Side-chain replacements in a minibinder against an archaeal L-threonylcarbamoyladenylate synthase

The binding site on this archaeal L-threonylcarbamoyladenylate synthase posed a problem of mixed chemistry. Its helices, strands and loops placed hydrophobic side chains among charged and polar ones, so a binder had to cover nonpolar surface while leaving polar groups with partners or access to water. Variants of a 63-residue minibinder, built from two helices and a long connecting loop, were compared at this site. All structures were computed, and the effect of each change was inferred from a prediction of the interface rather than measured.

Target sequence: MTANAARLIIGGGVVVYPTETVYGLGANALDEQAILRVFQIKKRPLDMPIFLAVSSFEMLDKVADVSSEDRVLLERLLPGPVSVLVRKRDVVPDILTAGSPLVGIRFPDHEIAQKIIDRTGPITSTSANRTGSPAPTSASEVAREIADRVDLVMDAGKCRYAKASTLLDLGKREVIRSGAGIESVLEAIS

Starting binder sequence: MSEREFRRLRRELARLLRESRAIGANFDGDDNLDDDPTLPPEQRAHKRRLSRAMDRIVDRIFA

Modelled complex:
Amino acid sequence: MTANAARLIIGGGVVVYPTETVYGLGANALDEQAILRVFQIKKRPLDMPIFLAVSSFEMLDKVADVSSEDRVLLERLLPGPVSVLVRKRDVVPDILTAGSPLVGIRFPDHEIAQKIIDRTGPITSTSANRTGSPAPTSASEVAREIADRVDLVMDAGKCRYAKASTLLDLGKREVIRSGAGIESVLEAIS
Amino acid sequence: MSEREFRRLRRELARLLRESRAIGANFDGDDNLDDDPTLPPEQRAHKRRLSRAMDRIVDRIFA
């Protein structure tokens, strides 16, 4: 199951994959054409950034420029239901981040997501819904217009948290959006 | 689509994206973020026009 999903992503495909928060749309986050396909599937405006997901701190270091002080904080929060906004490295296409020098990063606390990402490298991290629709927390909640346009829908049951991650601006130590993991984030930045 | 055509469309997307970002950056990598209500109406309308132009280019890429 994870090997097949990884093969599809490596080939330029888009997969719906589980996380501990919500189901995501995964494509190669370093492939501009795959990224644009995700925007199209979601009907997401291109000026709205998409995050990426990693499966190790070594992979995080290849996509983000993080200070030693900030790295200590990341290691307290990740893997987990927290998205962190950090300075991107040049390998991350500008089109993913809508031209921002910052990229949102997830490190999912989910075995299936980690196994896929281990094989593919960084993938897109965005909820598996059309813009304006609710994020799916189970495979059956993925709308037909999404499912019909992706190469695979993975089913690993209900997401543990069933709500969006907390979004932390790492450099500012500022919570931008409260969600799953908020208690850990508040403790870590206090 | 040819590699040359894709590169041309990508450059136009980059130009439109820079113009949109100059009006105001958007955050939140999750869905359901509406237009920034703190922008003046004419600037919000301009951002929407840029967004529609970018959507048309993406549609051509995948036509």

Each mutant was made from, and compared with, the best design up to that point, called the template. All replacements were in the binder.

F62L, near the end of the second helix, was predicted to improve binding. The phenylalanine had rested against target L36, R37 and Q40, and leucine kept these contacts while adding target Q33. Nearby, binder D59 gained a hydrogen bond to target Q40, binder I61 reached target Q33, and binder V58 exchanged target Q40 for L36. The smaller side chain may have let this end of the helix settle more favorably. The mutant became the template.

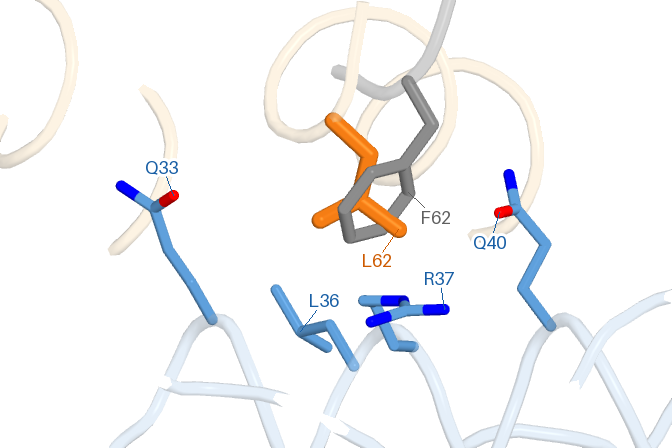
Binder F62L, with the old side chain in gray, the new one in orange, and target Q33, L36, R37 and Q40 in blue. The close-ups each come from a single predicted structure, whose polar contacts are dashed; the text counts only contacts that most of the models share.

F6T, in the first helix, left predicted binding about the same. Phenylalanine had touched target Q33, whereas threonine had no consistent partner. Some packing was lost elsewhere, including that of binder L17 against target L46, and binder L33 gained contact with target M48. The aromatic ring appeared dispensable, and the template was retained.

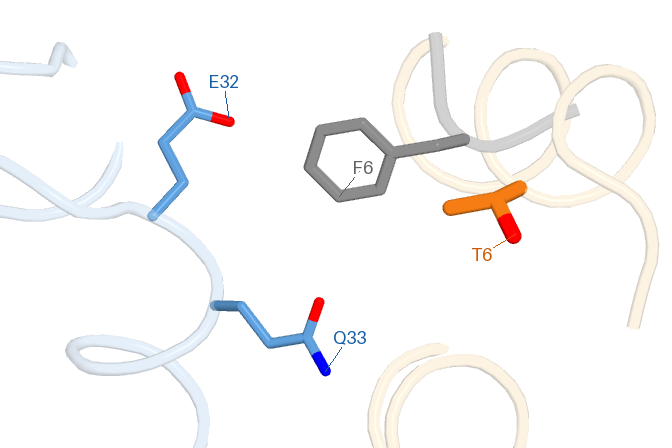
Binder F6T with target E32 and Q33.

G29R in the loop and D55T in the second helix were together predicted to improve binding. The glycine backbone had formed a hydrogen bond with target R44; arginine instead lay against target M48, a pairing suited to its long aliphatic stem. Binder position 55 only grazed target L46 before and after, and binder F6, I61 and L62 lost contact with target Q33. Either the new packing or the removal of a charge near a leucine could have helped, but neither replacement was tested alone. Both were carried forward.

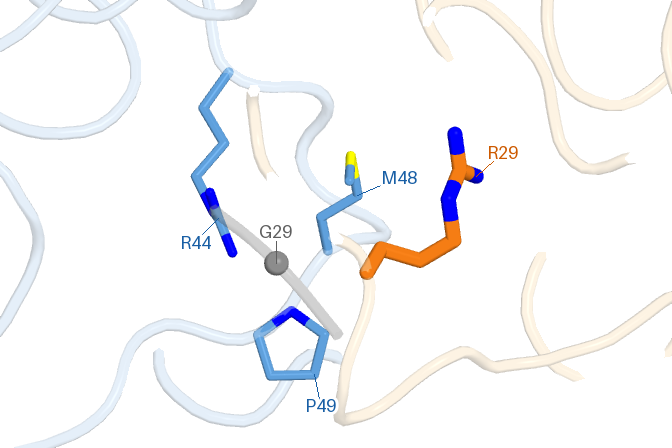
Binder G29R with target R44, M48 and P49.

The loop replacement D28E made no appreciable difference to predicted binding. Both acidic side chains leaned on target I176, so the extra methylene group brought no new partner. The template kept its aspartate.

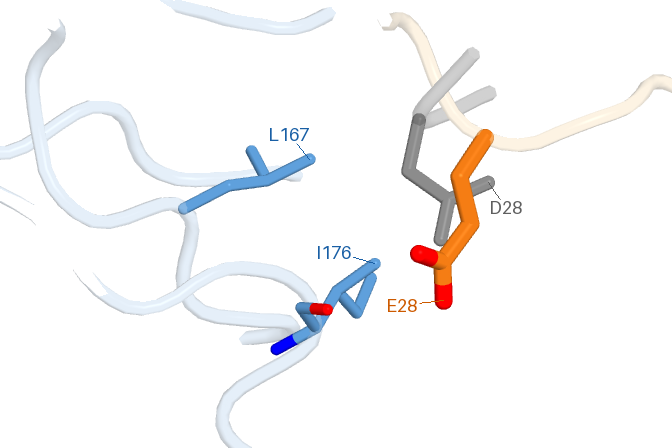
Binder D28E with target L167 and I176.

With M54W, in the second helix, predicted binding was essentially unchanged. Methionine had contacted target L46, and the larger indole also reached target L36 and I95. Other contacts rearranged: binder R21 gained a hydrogen bond to the backbone of target G99, but binder L13 lost target I95 and binder S20 lost its hydrogen bond to target D47. The gains and losses may have offset each other, and the replacement was not kept.

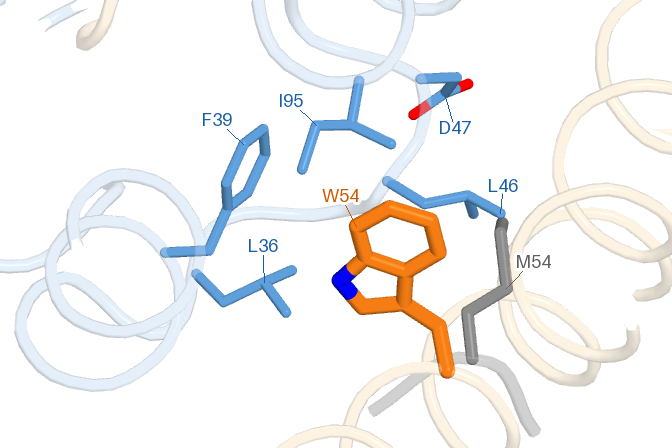
Binder M54W with target L36, F39, L46, D47 and I95.

V58E, a turn farther along that helix, was predicted to impair binding severely. Valine had sat against target L36 and L46. Glutamate still touched both and added a hydrogen bond to the backbone of target Q40, but this probably did not repay the cost of stripping water from a carboxylate between leucines. Valine stayed in the template.

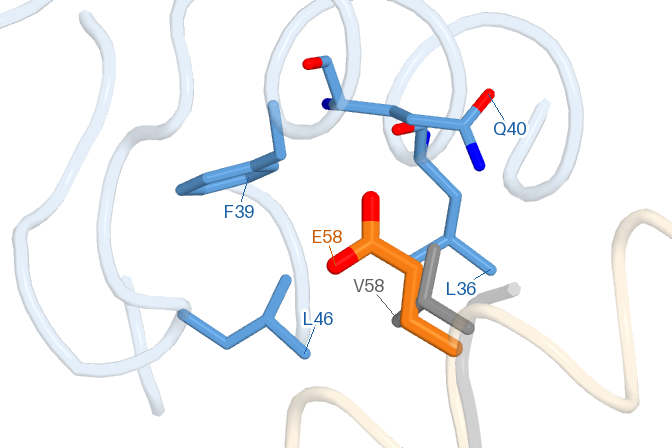
Binder V58E with target L36, F39, Q40 and L46.

For L13Y, in the first helix, the prediction was a large impairment of binding. Leucine had contacted target I95. The mutant could not be placed reliably on the target, so its contacts offered no explanation, although a rigid, hydroxyl-bearing ring may have fitted poorly where leucine had been. It was set aside.

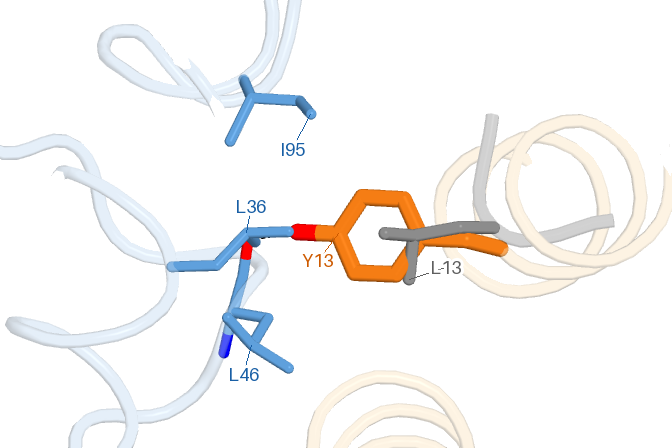
Binder L13Y with target L36, L46 and I95.

R21A, toward the end of the first helix, was predicted to improve binding. Arginine had lain across target G99 and S100, of which alanine kept only G99. Binder L17 shifted from target D47 to D94 and G99. Target D47 also lost its polar links to binder S20 and K47 and formed a salt bridge with binder R29. A short side chain plausibly let the helix sit better against this target loop. This mutant became the template.

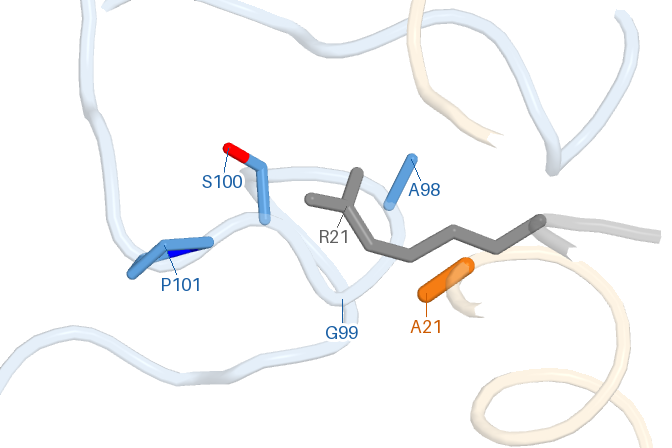
Binder R21A with target A98, G99, S100 and P101.

The loop mutant A25V was predicted to bind better than the template. Alanine had barely reached target P49 and S100, whereas valine packed against both and against target A98. Its branched side chain seemed to fill available space without disturbing other contacts, and it was carried forward.

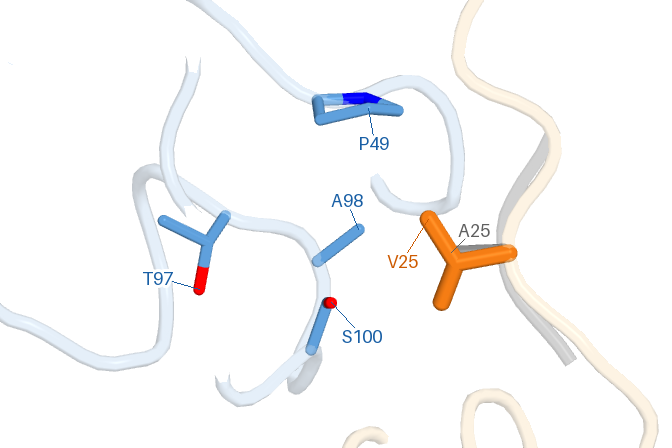
Binder A25V with target P49, T97, A98 and S100.

Combining D28A in the loop with A45R in the second helix had little effect on predicted binding. Alanine gave up most of the aspartate's contact with target I176, and binder position 45 had no stable contact with the target in either form. Neither replacement was adopted.

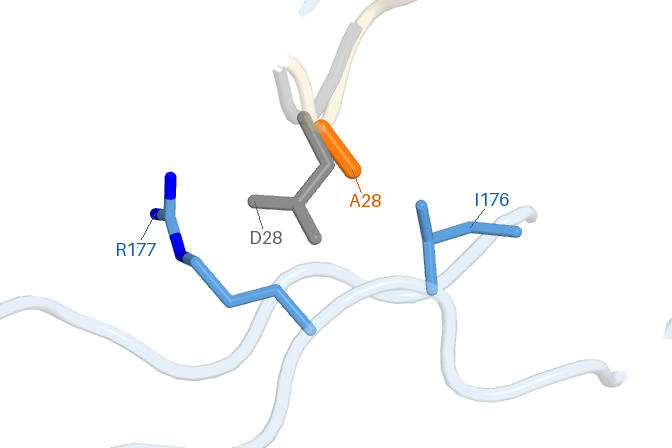
Binder D28A with target I176 and R177.

S51F, in the second helix, was predicted to impair binding greatly. Serine had skirted target P45, L46 and D47, and phenylalanine pressed against P45. Binder R18 gained a salt bridge to target D94 and binder N32 reached target T131, but binder L17, V25 and F27 lost target G99, A98 and S100, respectively. The bulky ring may have levered the binder away from that loop. The template was unchanged.

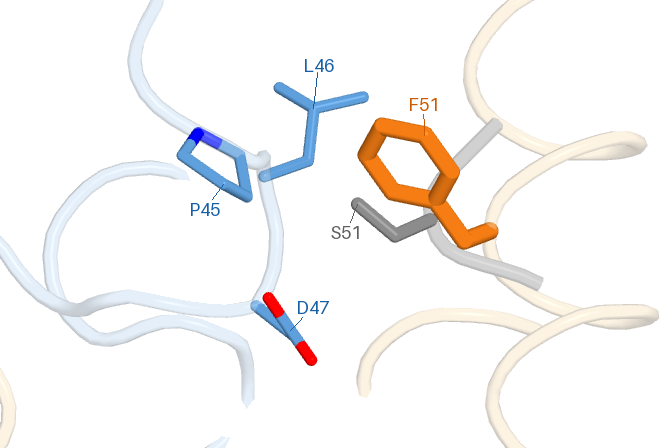
Binder S51F with target P45, L46 and D47.

Pairing D28A with H46E, in the second helix, left predicted binding near that of the template. Contact with target I176 again became marginal, and neither histidine nor glutamate at binder position 46 engaged the target consistently. The pair was not kept.

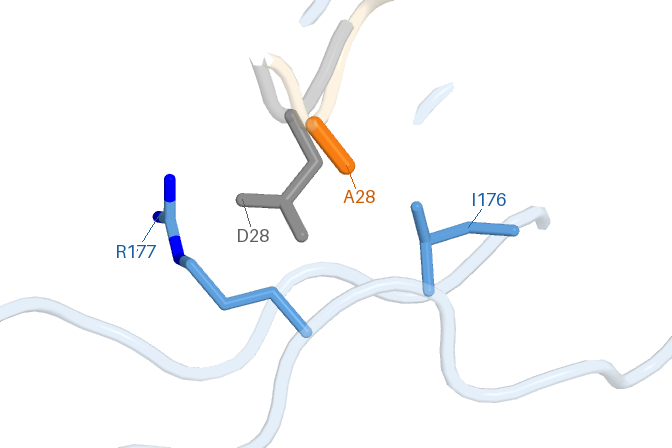
Binder D28A beside target I176 and R177.

F27D in the loop and L62Y in the second helix were jointly predicted to impair binding sharply. Binder F27 had covered target P49, L85, S100 and L102, whereas aspartate retained only L85. The tyrosine kept target L36 and gained Q33 but lost R37 and Q40, and the hydrogen bond from binder D59 to target Q40 disappeared. A charge on a largely hydrophobic patch and a bulky ring at the helix end were both plausible causes, and their effects could not be separated. Both were discarded.

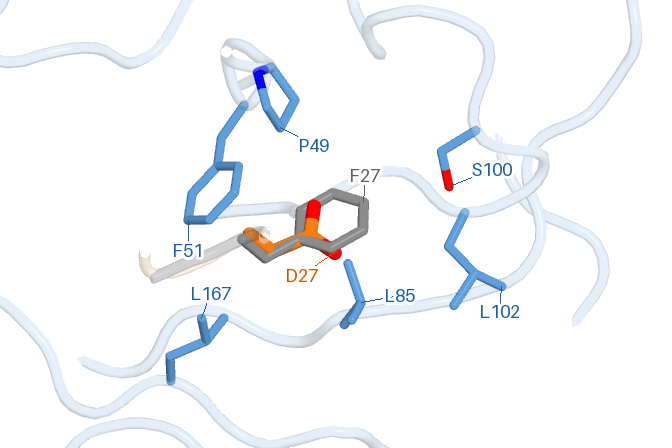
Binder F27D with target P49, F51, L85, S100, L102 and L167.

D28A alone was predicted to be roughly neutral for binding. Alanine scarcely touched target I176, suggesting that the aspartate's packing and charge had contributed little. The template was retained.

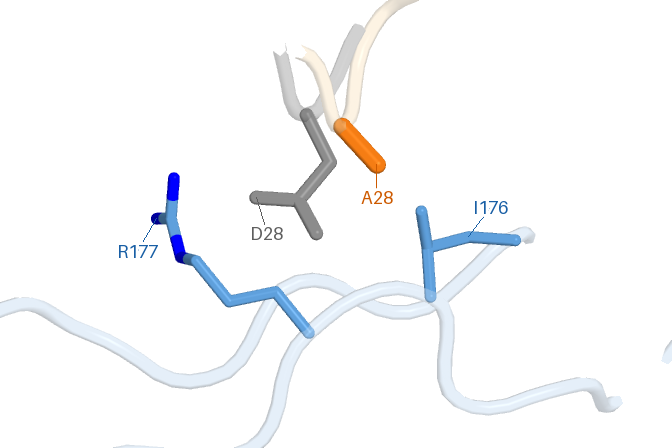
Binder D28A near target I176 and R177.

F6Y, in the first helix, produced no clear change in predicted binding. The added hydroxyl turned a glancing contact with target Q33 into a hydrogen bond, which may merely have replaced bonds to water. It was not adopted.

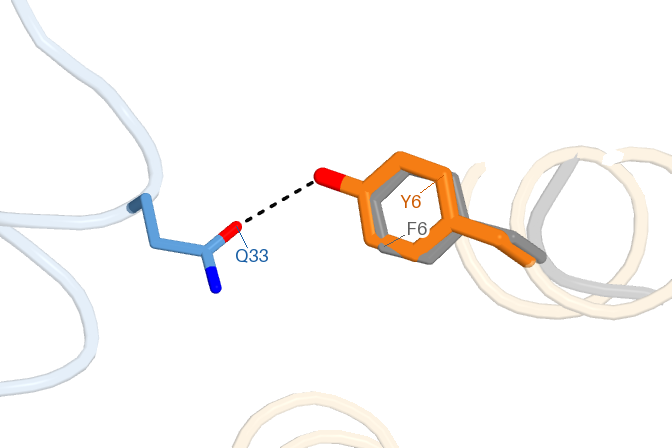
Binder F6Y with target Q33.

The best design overall carried R21A, A25V, G29R, D55T and F62L. It was predicted to bind far better than the starting design, and its interface was modelled with confidence.

Final binder sequence: MSEREFRRLRRELARLLRESAAIGVNFDRDDNLDDDPTLPPEQRAHKRRLSRAMTRIVDRILA

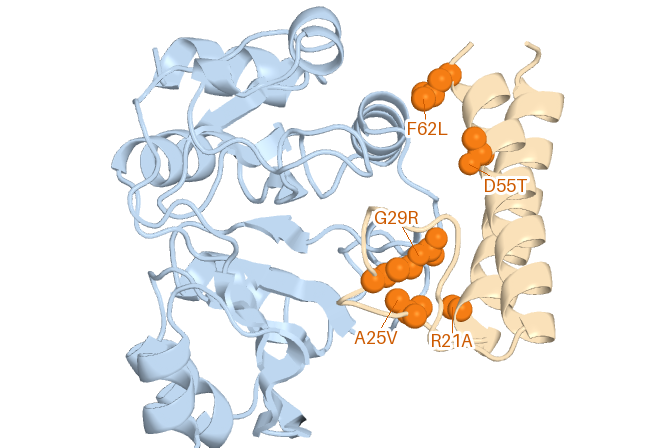
The whole final complex, with the target in pale blue, the binder in pale orange, and side chains that differ from the start as orange spheres.

Taken together, the predictions favored aliphatic side chains at binder L13, V58 and L62, against the surface formed by target L36, L46 and I95. They also favored a small residue at binder position 21 and valine at 25, which with binder L17 lined target A98 to S100. In the best model, the ring of binder F27 covered target P49, L85 and L102. Salt bridges joined binder R10 to target E32, binder D31 to target R44, and binder R29 and K47 to target D47, although the benefit of R29 was seen only alongside binder T55.

Binder positions 6, 28, 45, 46 and 54 tolerated the replacements tried without clear gain. The predictions argued against an acidic residue at binder position 58, tyrosine at 13, a bulky ring at 51, and the combination of F27D with L62Y. A close fit in size and polarity appeared to matter more than simply adding contacts.